The site on this target, a transporter substrate-binding domain-containing protein from Paraglaciecola, mixes hydrophobic side chains with charged and polar groups across helices, strands and loops. The chemical problem for a 63-residue minibinder is to cover nonpolar surface while finding partners for any polar groups it takes away from water. Every structure and outcome described here is computed rather than measured.

The target sequence: MEIEILPMPFARRIKELRQGNLDLLVGLQREDDEQDEVVYIAPSYETLRHTFFMRKPDIVQLVNFNDLRTLRIGVTRNAKYFERFNRETELIMVPVSTLAQKVALLQKGRIDTFIHFQESALPLIRDMGLQDAIVLAQYQPIEVNNYYVTISQNSPLFKQKHLVETAVREAIANGEFATIRREHYLSLAD

The starting binder, which serves as our first reference: MKKLKIKKKSNSLPFKIAQKLVEGLLDLEDIEEVEIDPYGENSKFIIRLKKGKLKIVVEKEKE

## Design 1

Q: Would the variant with L21Y, V57I and E59Q be a stronger or a weaker candidate for binding the target?

A: Weaker, the prediction suggests. The binder gains a larger aromatic side chain at position 21 in helix 1 and a little bulk at 57 in strand 4, and loses a negative charge at loop position 59. Neither this design nor the reference can be placed reliably on the target, so contacts cannot explain the result. We keep the starting binder.

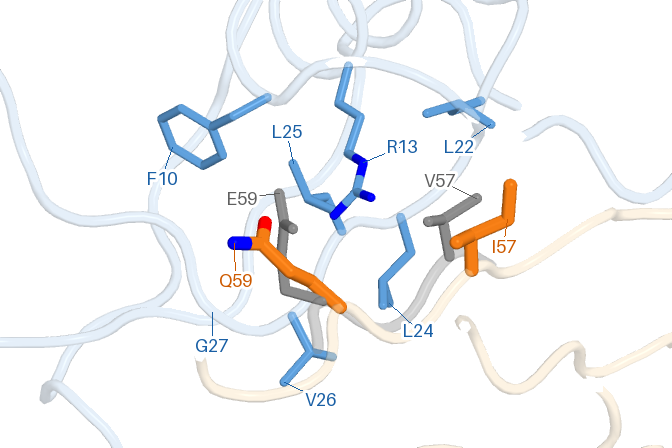
E59Q and V57I near target Phe10, Arg13, Leu22 and Leu25, with old side chains in gray, new ones in orange and target residues in blue. Each close-up shows one of several predicted models, with close polar atoms joined by dashes; only those that persist from model to model count as bonds in the text.

## Design 2

Q: What does V57F do to the strength of the complex?

A: Nothing notable is predicted. An aromatic ring replaces a small branched side chain in strand 4, but the binder still has no dependable position on the target. The reference stays.

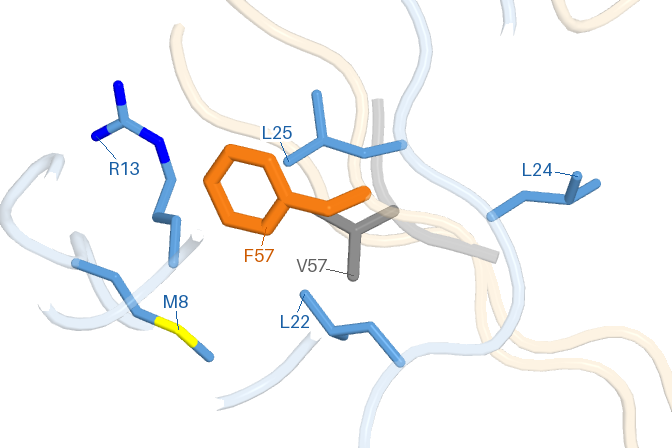
V57F with target Met8, Arg13, Leu22, Leu24 and Leu25.

## Design 3

Q: Might the variant with K16R and K55R be expected to bind the target more poorly?

A: Yes, poorer binding is expected. Both substitutions, in helix 1 and strand 4 respectively, keep a positive charge while exchanging an amine for a broader guanidinium group. With no trustworthy arrangement of the complex, the cause remains open. Neither is kept.

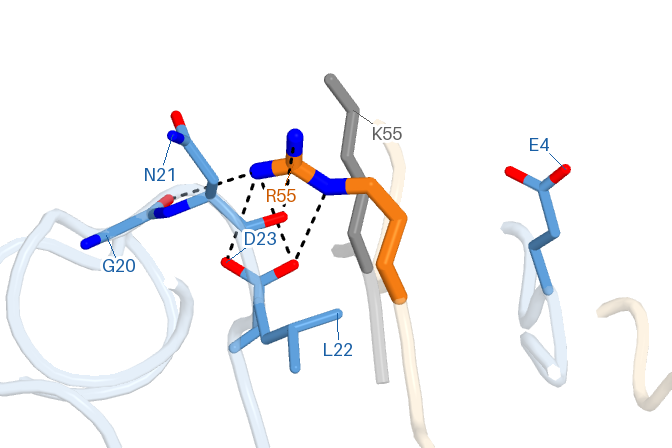
K55R with target Glu4, Asn21, Leu22 and Asp23.

## Design 4

Q: In brief, what is the expected effect of N42D with V57F on binding?

A: Essentially no effect is expected. Adding a negative charge in strand 3 alongside the strand 4 phenylalanine leaves the binder's placement as uncertain as before. The starting binder remains the reference.

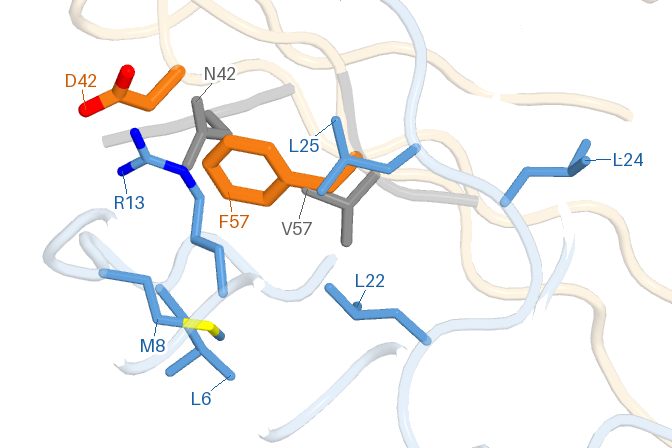
V57F and N42D with target Leu6, Met8, Arg13 and Leu22.

## Design 5

Q: Does binding to the target get worse or better with K44L and E61I?

A: Far better, by prediction, and we now have a credible complex to examine. Binder Ile61, in the loop after strand 4, rests against target Leu48, Phe117 and Tyr147. Such a hydrophobic patch plausibly suits isoleucine better than glutamate, whose charge is costly to bury.

Binder Leu44, in strand 3, makes no consistent contact with the target, though it might help through the binder's own fold. Because the substitutions arrive together, we cannot credit either alone. Both enter the new reference.

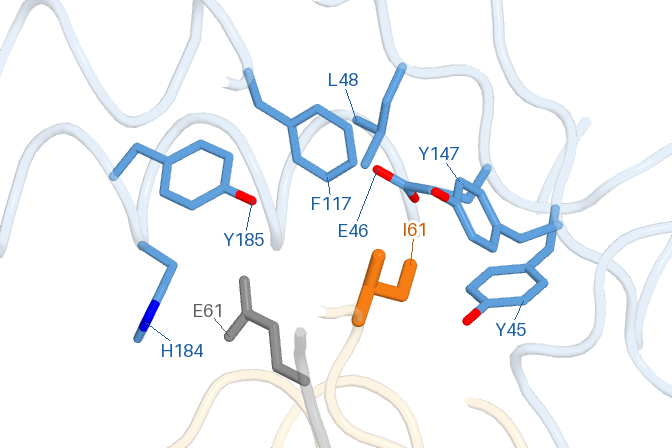
E61I with target Leu48, Phe117, Tyr147 and neighbouring residues.

## Design 6

Q: Would L21T make a stronger or a weaker candidate?

A: Much weaker, it seems from the prediction. In helix 1, binder Leu21 only grazes target Leu24, Val26 and Val168, and Thr21 is just as lightly engaged with target Val149, Ala167, Val168 and Phe177.

The changes spread further. Binder Ile17 and Ala18 now meet target Val26, and binder Leu25 meets target Leu163. Meanwhile binder Lys20 loses its salt bridge to target Glu176, and binder Val58 and Glu59 stop packing against target Val26 and Arg13, respectively. A smaller, polar residue that favors helices less may reseat the helix on this nonpolar surface. We keep the leucine.

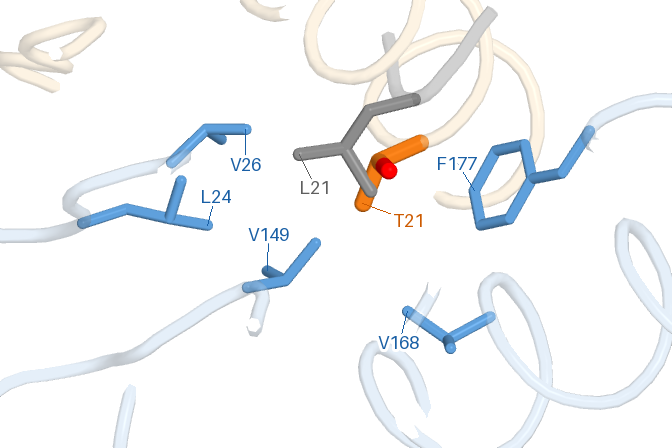
L21T with target Leu24, Val26, Val149, Val168 and Phe177.

## Design 7

Q: What do K53N and V57R, both in strand 4, do to the strength of the complex?

A: They are predicted to weaken it. Binder position 53 brushes target Asp23 either way. Binder Val57 lies against target Leu22 and Leu25, and its backbone hydrogen-bonds to the backbone of target Leu24 and Val26, pairing strand with strand.

Arginine retains all this but brings its positive charge up against target Arg13, while binder Glu59 loses contact with target Phe10. Repulsion is a reasonable inference, although V57R is not tested alone. Both substitutions are dropped.

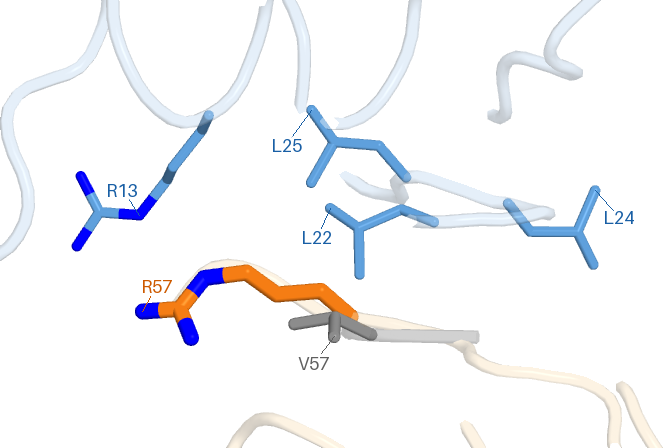
V57R with target Arg13, Leu22, Leu24 and Leu25.

## Design 8

Q: Might P14N, V57F and E59D together be expected to give poorer binding?

A: No; this design is predicted to bind better. In helix 1, binder Pro14 has no lasting target contact, whereas Asn14 lies against target Val26 and Tyr45 and hydrogen-bonds to that tyrosine. Binder Phe57 preserves the strand pairing and the contact with target Leu22, exchanging target Leu25 for Met8 and Arg13, both suitable partners for a ring. The shorter binder Asp59 gives up target Phe10 but keeps the salt bridge to target Arg13 and the backbone bond to target Val26.

Elsewhere, binder Leu13, Leu21 and Tyr39 pick up target Glu46, Val149 and Met8, respectively. Binder Lys20 loses its salt bridge to target Glu176, and binder Glu63 its hydrogen bond to target Tyr185. No single substitution can claim the gain, and all three pass into the new reference.

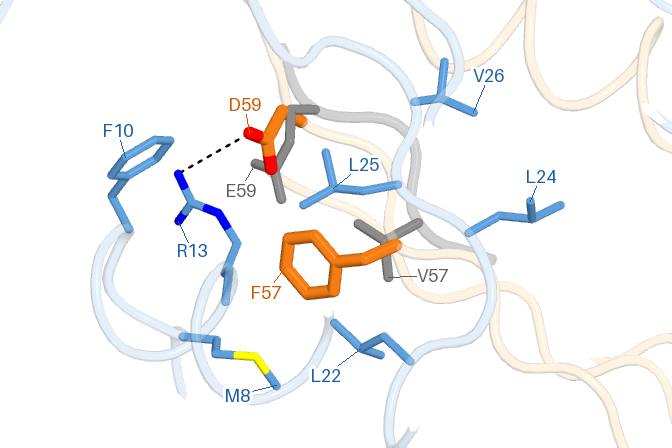
V57F and E59D with target Met8, Phe10, Arg13, Leu22 and Val26.

## Design 9

Q: What effect on binding should we expect from I17D, D37M and E63Q?

A: They are expected to diminish it greatly, and the binder can no longer be placed with confidence. In the reference, Ile17 of helix 1 nestles among target Tyr45, Phe177 and Ile180. Binder Glu63, at the chain's end, hydrogen-bonds to target His116 and Ser120, while binder Asp37 in strand 2 has no regular target partner.

Putting aspartate into the hydrophobic setting of binder position 17 is the likeliest cause, but the other substitutions may contribute. None is kept.

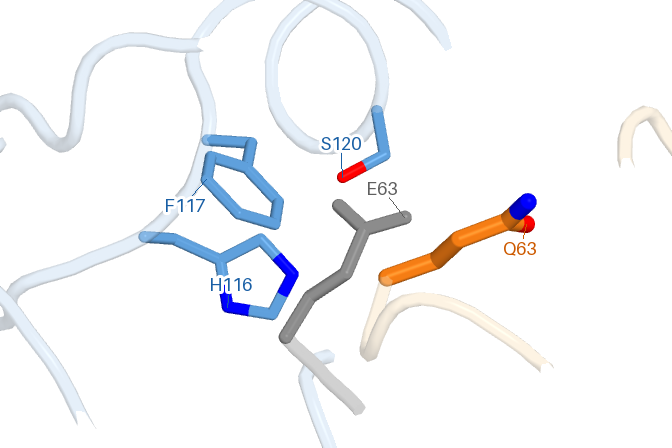
E63Q with target His116, Phe117 and Ser120.

## Design 10

Q: Can you tell whether binding gets worse or better with E29L?

A: Better, most likely, as computed. Binder Glu29 in helix 1 makes no persistent target contact, but Leu29 reaches target Leu157. Binder Leu25 also shifts from target Val164 to Ala167. The leucine appears to extend the helix's hydrophobic face over nonpolar surface that glutamate leaves unused. This design becomes the reference.

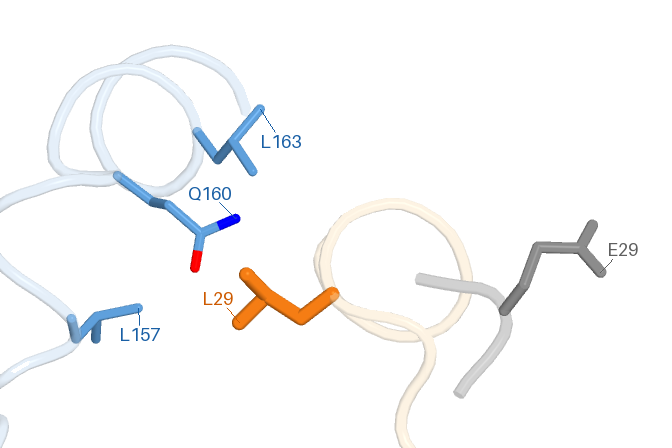
E29L with target Leu157, Gln160 and Leu163, the old binder being superimposed on the new pose.

## Design 11

Q: Would the variant with N14L and L54I be a stronger or a weaker candidate?

A: Far weaker, as modelled. Binder Leu14 loses both the packing and the hydrogen bond that asparagine makes with target Tyr45. In strand 4, binder Ile54 retains leucine's contact with target Asp23 but not with target Leu157.

The helix contacts also rearrange. Binder Leu13 moves from target Glu46 to Ile180 and Tyr185, and binder Ile17 and Leu21 release target Tyr45 and Val149, although binder Lys20 regains its salt bridge to target Glu176. The asparagine may help position the helix, but either substitution could be responsible. The reference stands.

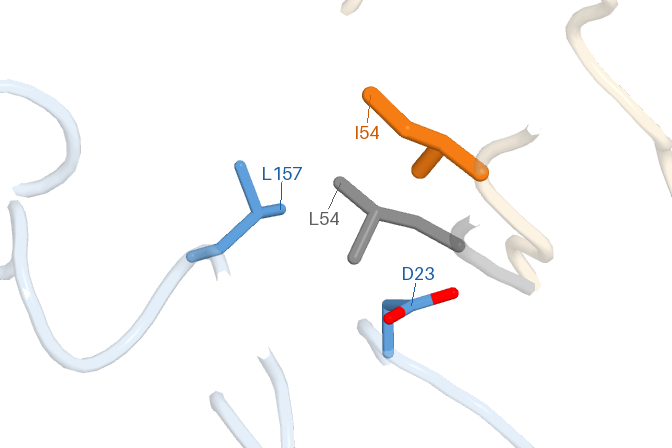
L54I with target Asp23 and Leu157.

## Design 12

Q: What do N11D, N14D and L54I do to the strength of the complex?

A: They weaken it sharply, in the prediction. Binder loop position 11 only skims target His184, before and after. Binder Ile54 now holds both target Asp23 and Leu157, yet binder Asp14, despite resembling asparagine in shape, loses target Tyr45. Binder Leu13 and Leu21 again leave target Glu46 and Val149, and binder Leu29 leaves target Leu157. New contacts, including the restored salt bridge from binder Lys20, do not seem to compensate.

Both replacements of binder Asn14 thus lose its hydrogen bond, suggesting that the neutral amide matters. Both designs also carry L54I, however, so we cannot separate the effects. Nothing is carried forward.

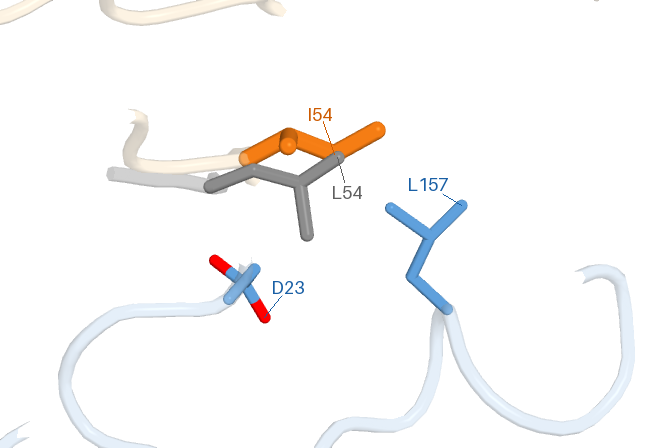
L54I beside target Asp23 and Leu157.

## Design 13

Q: Might the variant with K20R, D59Q and K62D bind more poorly?

A: Yes, poorer binding is predicted. In helix 1, binder Arg20 keeps lysine's packing and adds a salt bridge to target Glu176. Binder Gln59 trades the salt bridge with target Arg13 for a hydrogen bond, and also bonds to the backbone of target Gly27.

Further along that loop, binder Lys62 lies against target Asn78 and Ala79, whereas Asp62 merely grazes target Phe117. Binder Glu63 also loses hydrogen bonds to target Tyr81 and His116. The losses in the loop may outweigh the new interactions. We retain the reference.

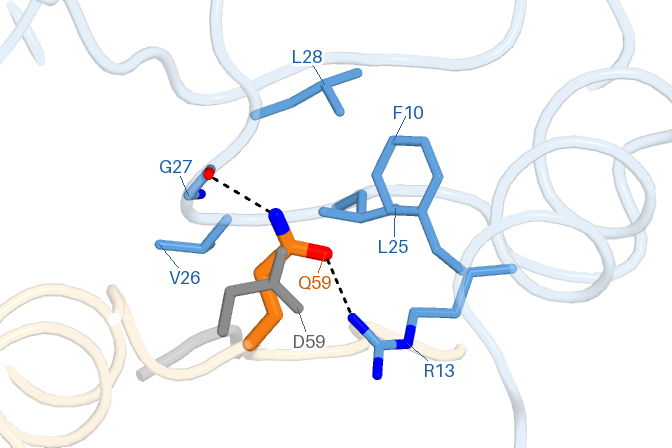
D59Q with target Arg13, Leu25, Val26 and Gly27.

## Design 14

Q: What, in short, is the expected effect of I56A?

A: It is expected to diminish binding. Both isoleucine and alanine at this strand 4 position touch target Leu24, and binder Ile17 and Leu25 even gain contacts with target Ile180 and Val164. The contacts alone therefore do not explain the decline. Alanine buries less surface and favors strands less, and either could matter. Isoleucine stays.

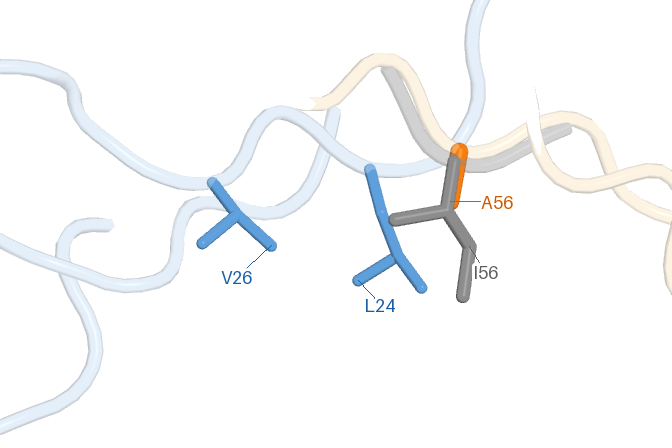
I56A with target Leu24 and Val26.

## Design 15

Q: Does binding get worse or better with F57L and K62R?

A: Most likely neither, according to the prediction. Binder Leu57 maintains the strand pairing and contacts with target Arg13 and Leu22, exchanging target Met8 for Leu25. Binder Arg62 meets target Asn78 and Ala79 just as lysine does. Some contacts shift elsewhere, but preserving hydrophobicity at one position and a long positive side chain at the other appears sufficient. The reference is unchanged.

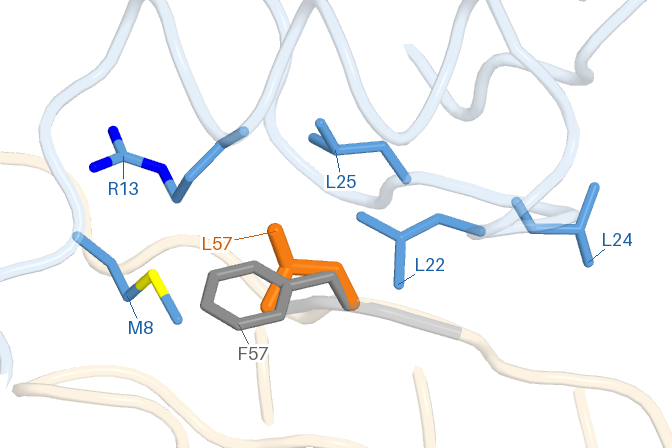
F57L with target Met8, Arg13, Leu22, Leu24 and Leu25.

## What the target wants

The best overall is Design 10, which carries P14N, E29L, K44L, V57F, E59D and E61I. It is predicted to bind far better than the starting binder, with a confidently modelled interface.

Its sequence: MKKLKIKKKSNSLNFKIAQKLVEGLLDLLDIEEVEIDPYGENSLFIIRLKKGKLKIFVDKIKE

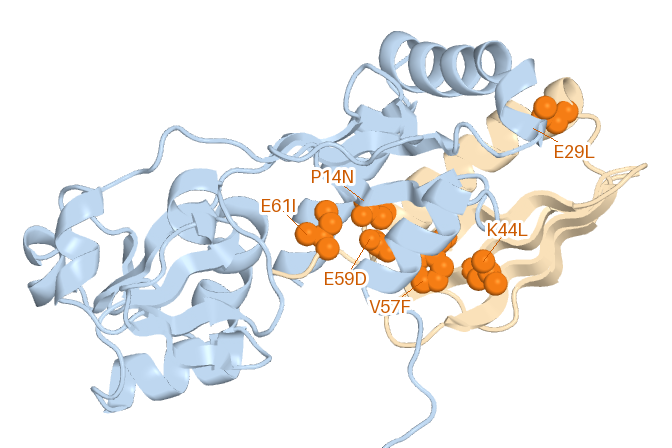
The whole final complex, with the target in pale blue, the binder in pale orange and side chains that differ from the start as orange spheres.

The predictions favor a binder whose strand 4 and following loop pair, through the backbone at positions 55, 57 and 59, with target Asp23, Leu24 and Val26. Along this stretch of the binder they favor isoleucine over alanine at 56, phenylalanine or leucine at 57, and an acidic residue at 59 facing target Arg13. Beyond it, a hydrophobic binder residue at 61 covers target Phe117 and Tyr147, lysine or arginine serves at 62, and binder Glu63 hydrogen-bonds to target His116 and Ser120.

They also favor a hydrophobic face on helix 1, with binder Ile17 against target Tyr45 and Phe177, and binder Leu21, Leu25 and Leu29 against target Val149, Ala167 and Leu157, respectively. The neutral amide of binder Asn14 adds a hydrogen bond to target Tyr45.

The clearest things to avoid in the binder are threonine at 21 and alanine at 56, each tested alone. Combined substitutions argue more tentatively against positive charge at 57, aspartate at 17 or 62, isoleucine at 54, and removing the amide at 14 or the charge at 59. A salt bridge to target Glu176 is no guarantee of better predicted binding, since several designs gain it and still fall behind.